Designing a minibinder against ribosome hibernation promoting factor

The target is ribosome hibernation promoting factor from Gammaproteobacteria.

Target sequence: MKIRISGHHVEITEGIKQSIENKFAKISKHYPSIMAIDSTITVEPHQQKLEVTTHYEGTKVTVNASDKQLYAAIAKVAKKLQVALARRKGVLSAKLNEKYVVKQSNLYQPA

Starting binder sequence: PSLYEFVWSLVEIAFVTDTDDPDEIAERLIRAFVRVGGFSERTARRMVRRIREAAANPEDGSGELDVLEFIDVTVDLIAEQ

Backbone model:
Amino acid sequence: MKIRISGHHVEITEGIKQSIENKFAKISKHYPSIMAIDSTITVEPHQQKLEVTTHYEGTKVTVNASDKQLYAAIAKVAKKLQVALARRKGVLSAKLNEKYVVKQSNLYQPA
Amino acid sequence: PSLYEFVWSLVEIAFVTDTDDPDEIAERLIRAFVRVGGFSERTARRMVRRIREAAANPEDGSGELDVLEFIDVTVDLIAEQ
Repeated sequence: MKIRISGHHVEITEGIKQSIENKFAKISKHYPSIMAIDSTITVEPHQQKLEVTTHYEGTKVTVNASDKQLYAAIAKVAKKLQVALARRKGVLSAKLNEKYVVKQSNLYQPA
Repeated sequence: PSLYEFVWSLVEIAFVTDTDDPDEIAERLIRAFVRVGGFSERTARRMVRRIREAAANPEDGSGELDVLEFIDVTVDLIAEQ
């Protein structure tokens, strides 16, 4: 997985790069098919914004977060990405089916 | 609300929230278990305590519960009731 980072009105320091890589580490563990994550940081007078885009199973997933503090915005956007990917993967539906309805037999259906 | 909708509301509280204070998040989760989930306050507090214990002692050594782990723990806890 490649993590690509761009900045508007901010220099991408090693500290910023490391923070993003650390916060996205579990995403590569759970979503090994994701080839790249694109992060754009925009600094404005009153907020730090992140937009993060990736592709999962042929679908584009984009999330946004902002905060007065950059590292807080990074933490927020990483959590939002995890939620969006979990929804796309259907993890909750699969877990609920396993716990509550998976015992329904795959009975053959006569035509 | 359906169980599916309820569990997603818990995910939103835990991960998409305006606070990162773990005690405030825990109280919001307790309220959701009681008001939306229909659990007693005692049961809700016990379930949230177990979620926090799972977050403090992750089996993969990561130091925090991620969304997938949270869903897994939370659904198992609800199913135990």

All structures and binding effects described here are predicted by computation rather than measured in a laboratory.

Variant 1. V67S with I78Y is predicted to impair binding greatly. V67, in binder helix 4, lies against target Q82 and V83 and hydrogen-bonds to Q82 through its backbone, whereas serine only grazes them. Position 78 hardly reaches the target in either form, so a polar group beside V83 is the likelier cause.

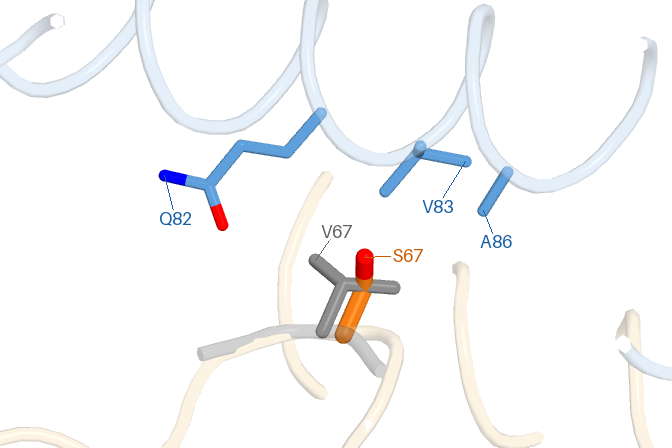
V67S near target Q82, V83 and A86, with the old side chain gray, the new one orange and target residues blue. Each close-up shows one of several predicted models, with close polar atoms joined by dashes; the text counts only contacts that most of the models share.

Variant 2. With Y4T and F15Y in helix 1, predicted binding is weaker. Threonine keeps target L92 but loses L96, and the new tyrosine keeps target K79 but loses V83. Both give up nonpolar contact, so either could be responsible.

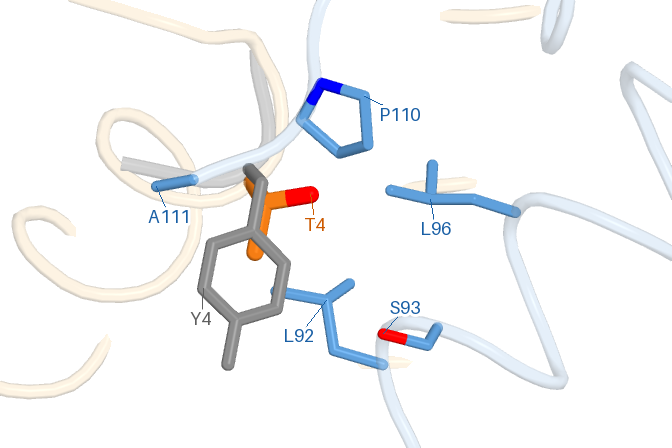
Y4T with target L92, S93 and L96.

Variant 3. Y4N leaves predicted binding about the same. Asparagine stays against target L92 and exchanges contact with L96 for a hydrogen bond to S93, which may offset the loss. The starting design is kept.

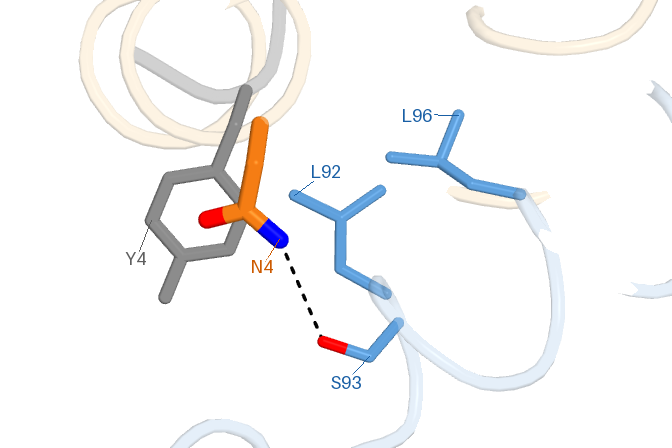
Y4N beside target L92, S93 and L96.

Variant 4. Y4F is neither favored nor disfavored by the calculation, and is not kept. Phenylalanine covers target L92 and L96 as tyrosine does, suggesting that the hydroxyl adds little.

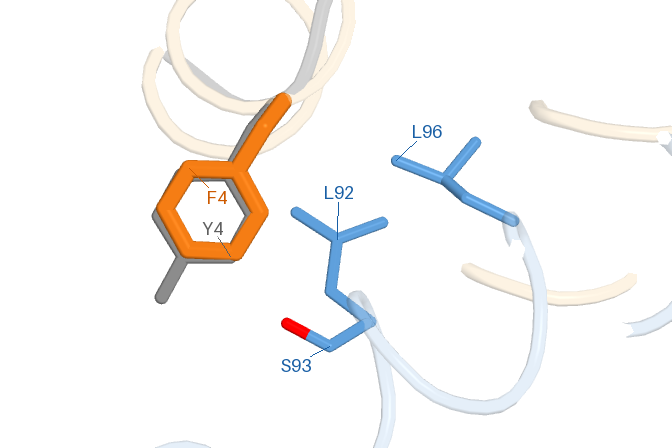
Y4F near target L92, S93 and L96.

Variant 5. V7I with E12R, both in helix 1, makes no appreciable difference to predicted binding. Isoleucine preserves the contact with target L92. Arginine brings a like charge close to target R87, which the glutamate only brushes, yet the pair shows no net cost. Neither substitution is retained.

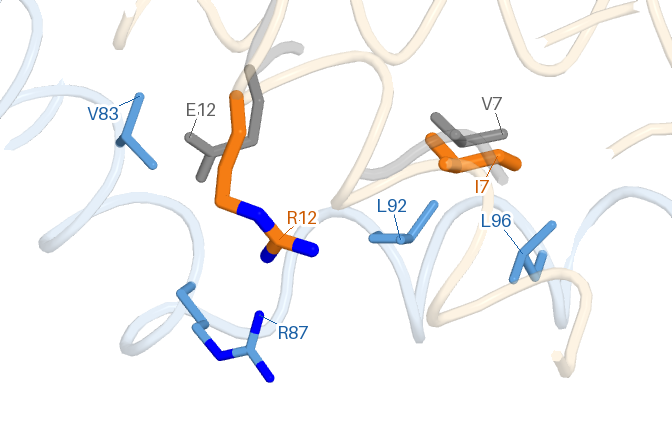
V7I and E12R with target V83, R87, L92 and L96.

Variant 6. With the loop substitutions D60E and S62T, predicted binding is essentially unchanged. Neither acid at position 60 engages the target steadily, and threonine gives up only a marginal contact with target K26. The starting design remains the best design so far.

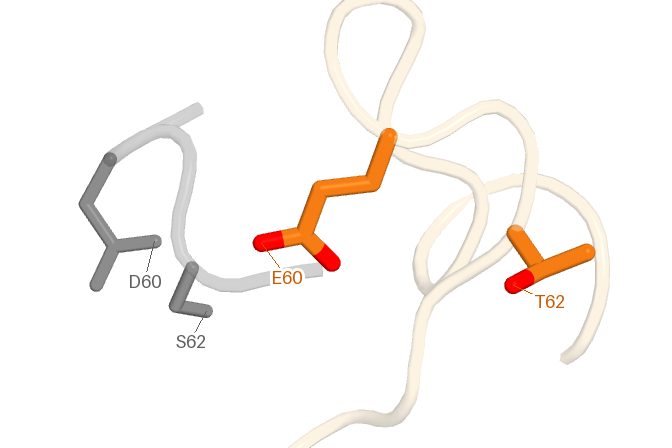
D60E and S62T, with the old binder laid onto the new pose and no target residue close enough to draw.

Variant 7. E24L with V67A is predicted to improve binding, and both are carried forward. Alanine keeps valine's contacts with target Q82 and V83, including the backbone hydrogen bond to Q82, and may fit more easily for being smaller. Position 24, in helix 2, has no steady target contact before or after, though an indirect contribution is possible.

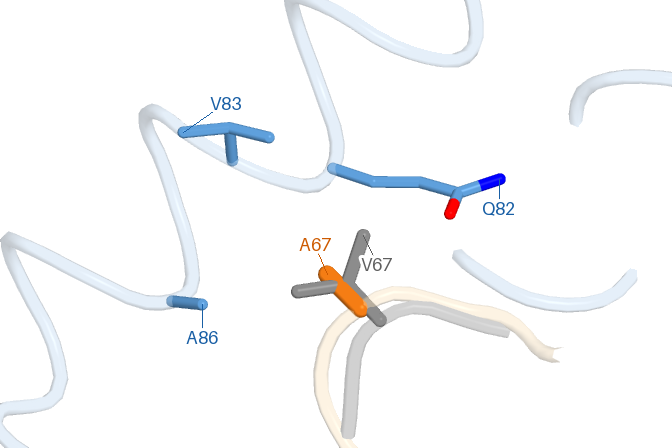
V67A against target Q82, V83 and A86.

Variant 8. A67V with D76S is disfavored by the calculation. Valine meets the same target residues as alanine. In helix 4, serine replaces the salt bridges from D76 to target K95 and K99 with a hydrogen bond to K99. The added bulk, the lost charge or both may matter.

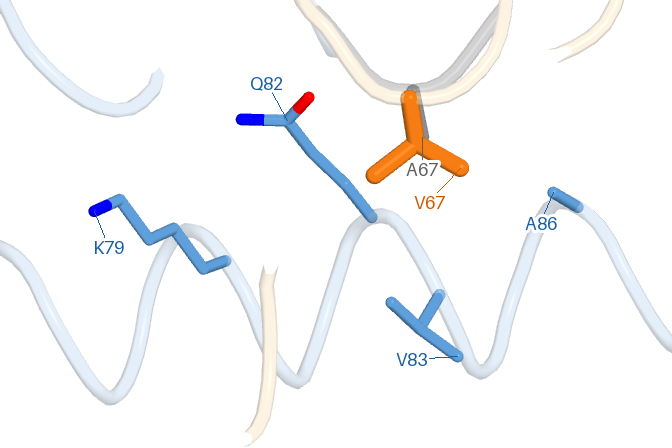
A67V with target K79, Q82, V83 and A86.

Variant 9. V16L is predicted to boost binding and joins the best design so far. In the loop after helix 1, valine contacts target V83, while the longer leucine also reaches K80, plausibly using the nonpolar stem of that lysine. Elsewhere, binder E69 settles against target K26 and H30.

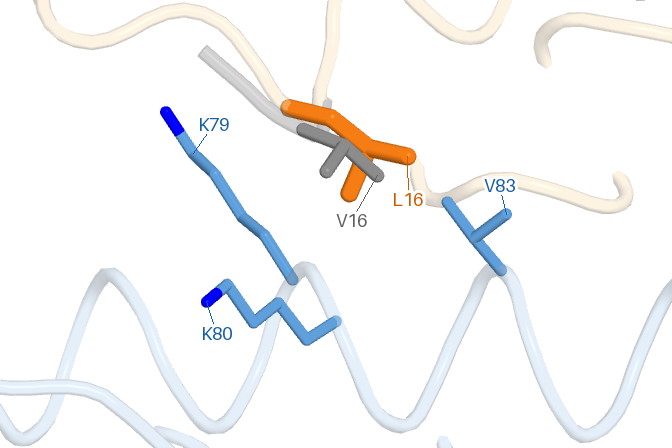
V16L beside target K79, K80 and V83.

Variant 10. W8I with L68W makes the design much less likely to bind, by the model. Isoleucine in helix 1 keeps target R87 and L92, and tryptophan in helix 4 keeps target H30, Y31 and V91, adding a hydrogen bond to Y31. Both lose target A86, however, and neighboring binder residues A67 and E69 lose contacts too. Moving the large ring from one helix to the other may spoil the fit.

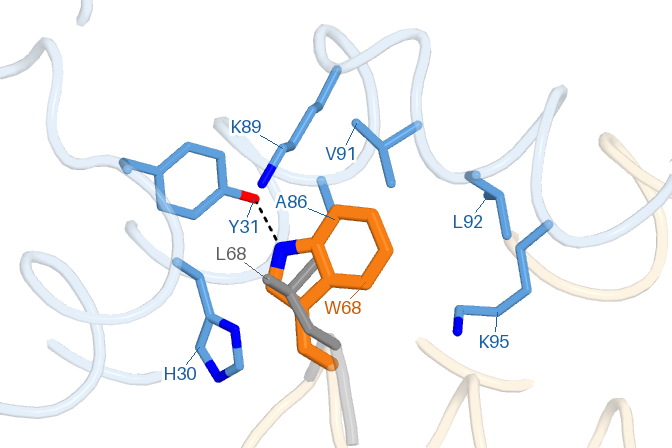
L68W among target H30, Y31, A86 and V91.

Variant 11. E69Y with D76A is predicted to diminish binding. Tyrosine trades the salt bridge to target K26 for a hydrogen bond to K29, and alanine cannot form the bridges to target K95 and K99. Removing acids from helix 4 probably suits this lysine-rich surface poorly, although the separate costs are unknown.

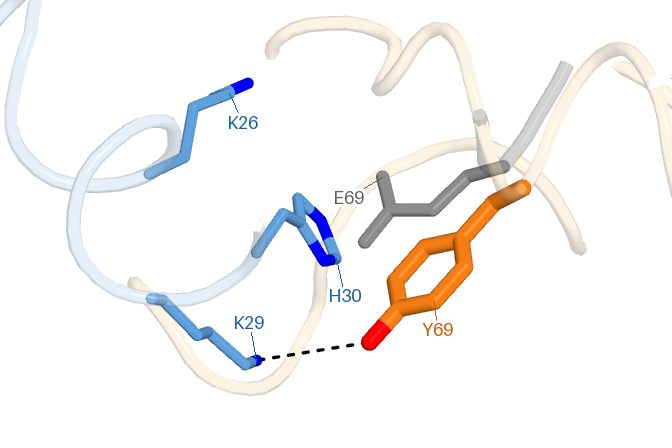
E69Y near target K26, K29 and H30.

Variant 12. With L16Y and E69D, predicted binding is far weaker. Tyrosine still meets target K80 and V83. Aspartate keeps the charge at position 69 but loses the salt bridge to target K26 and most contact with H30. Its shorter reach is a plausible cause, though the bulky tyrosine may contribute.

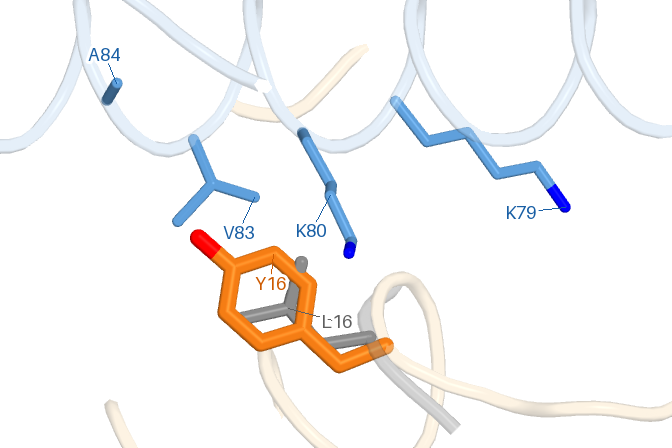
L16Y with target K79, K80, V83 and A84.

Variant 13. D66N, in the loop before helix 4, is predicted to impair binding. Asparagine retains the hydrogen bond to target H30 but no longer rests against K26 and Q82, and binder E69 also loses close contacts. Since the shape hardly changes, the negative charge near target K26 appears to matter.

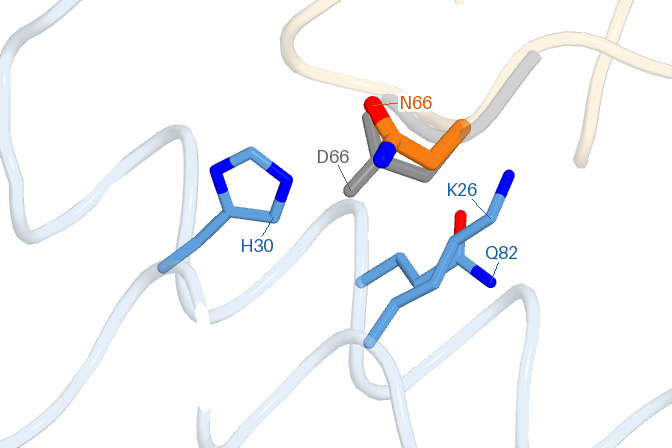
D66N beside target K26, H30 and Q82.

Variant 14. A67V on its own is disfavored by the calculation. Contacts with target Q82 and V83 persist, but binder L68 draws away from target Y31, and binder E69 sits less closely on target K26 and H30. This isolates a preference for alanine, perhaps because branched valine shifts the start of helix 4.

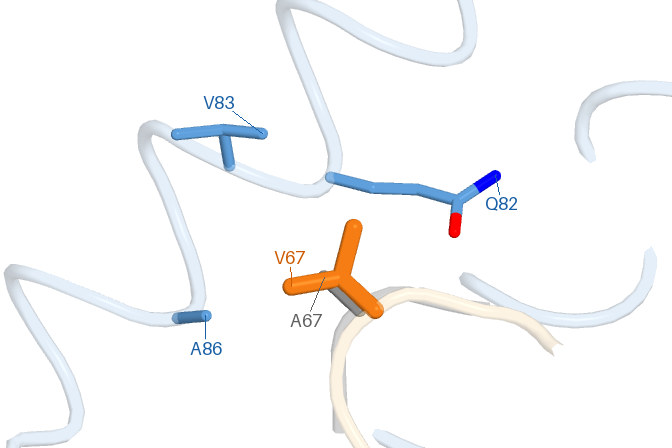
A67V against target Q82, V83 and A86.

Variant 15. D66R is predicted to diminish binding sharply. Arginine loses the hydrogen bond to target H30 and only skims K26 and Q82, while binder E64 loses its backbone hydrogen bond to target K26. The penalty exceeds that of neutral asparagine, consistent with a long, positive side chain being unwelcome beside a lysine.

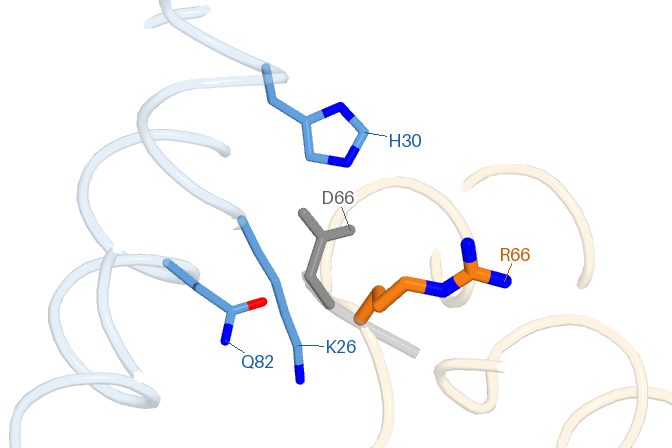
D66R near target K26, H30 and Q82.

Variant 16. L16V with D76S leaves the design far less likely to bind, by the model. Valine scarcely reaches target K80 and V83, and serine forfeits the salt bridges to target K95 and K99. The first substitution reverses an earlier gain, and the lost charge probably adds to the cost.

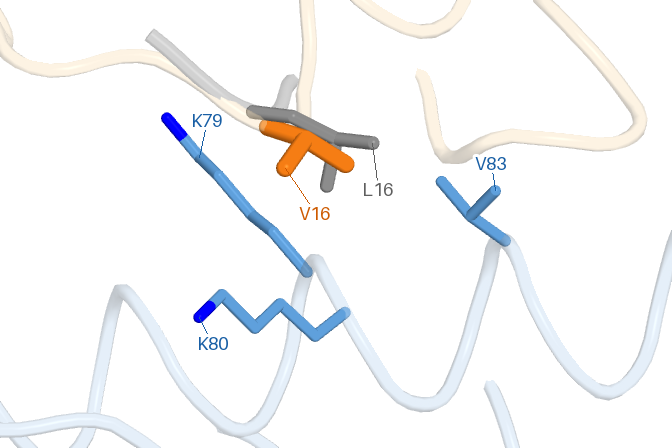
L16V with target K79, K80 and V83.

Variant 17. L16Y with V75D is strongly disfavored by the calculation. The binder cannot be placed reliably, so its new contacts are unknown. In the best design so far, V75 in helix 4 nestles among target K95, L96 and K99. Burying a charge beside L96 could be costly, but the tyrosine may share the blame.

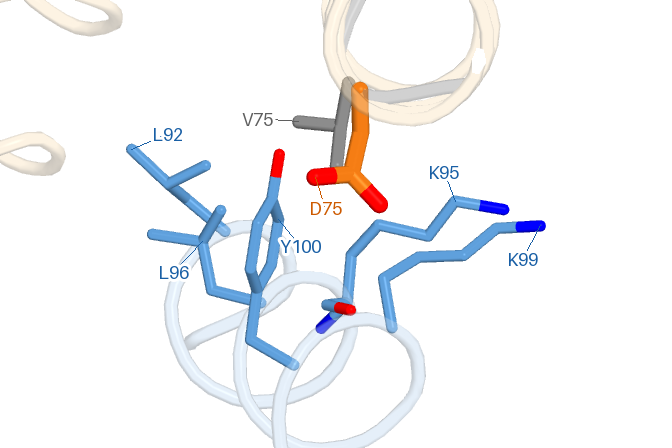
V75D laid onto the earlier design's pose, with target L92, K95, L96, K99 and Y100.

Variant 18. With Y4E and L68V, predicted binding is stronger, and both are carried forward. Glutamate still lies along target L92 and L96. Valine keeps target H30 and V91 while releasing Y31 and A86, and binder E69 gains a salt bridge to target K29. Less bulk at position 68 and more negative charge facing a basic surface may each help, but neither is tested alone.

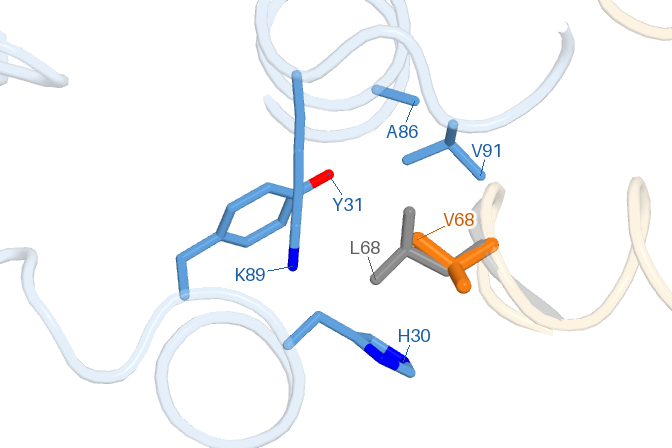
L68V among target H30, Y31, A86 and V91.

Variant 19. L65V with I71V is predicted to impair binding. Loop position 65 only grazes target K26 in either form. In helix 4, V71 keeps target L92 but loses V91, as does binder V68, so thinner coverage of that nonpolar patch is the likelier explanation.

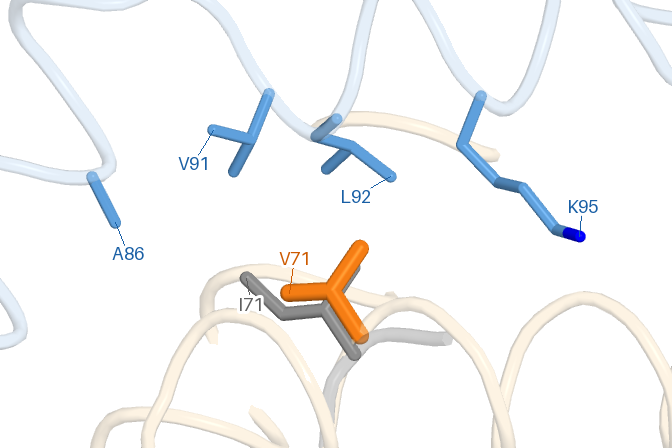
I71V near target A86, V91, L92 and K95.

The best design overall is variant 18, which carries Y4E, V16L, E24L, V67A and L68V. Its predicted binding is far stronger than that of the starting design, and its interface is modelled with confidence.

Final binder sequence: PSLEEFVWSLVEIAFLTDTDDPDLIAERLIRAFVRVGGFSERTARRMVRRIREAAANPEDGSGELDAVEFIDVTVDLIAEQ

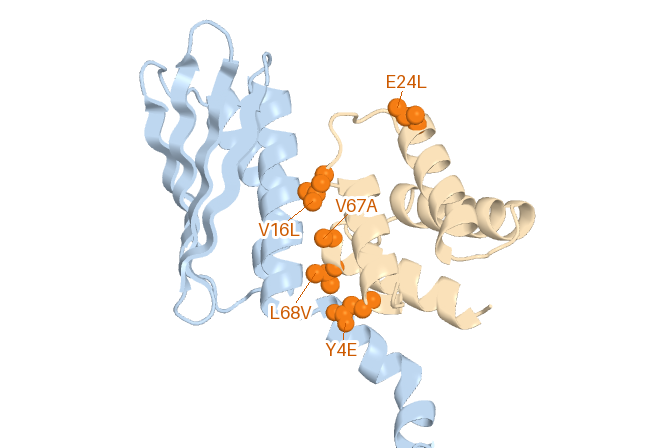
The final complex, with the target pale blue, the binder pale orange and the side chains that differ from the start as orange spheres.

The predictions favor a binder that covers target V83, A86, V91, L92 and L96 with closely sized nonpolar side chains. Helix 1 supplies L3, V7, W8, V11 and F15, and helix 4 supplies A67, V68, I71 and V75. The clearest preferences are leucine over valine at binder position 16, reaching target K80, and alanine over valine at position 67, whose backbone bonds to target Q82. Binder position 4 is tolerant, accepting aromatic, amide or acidic side chains.

Around this core, the predictions favor acids facing the target's basic residues. Binder D66, beside target K26 and H30, has the most direct support. Paired substitutions also argue for keeping binder E69, which bridges to target K26 and K29, and binder D76, which bridges to target K99. Binder D72 pairs with target K95 but is untested.

The calculations most directly discourage neutralizing or reversing the charge at binder position 66. With less certainty, because the substitutions come in pairs, they also disfavor polar residues at 67 or 75, tyrosine at 15 or 16, tryptophan at 68, and smaller side chains at 8, 69 or 71.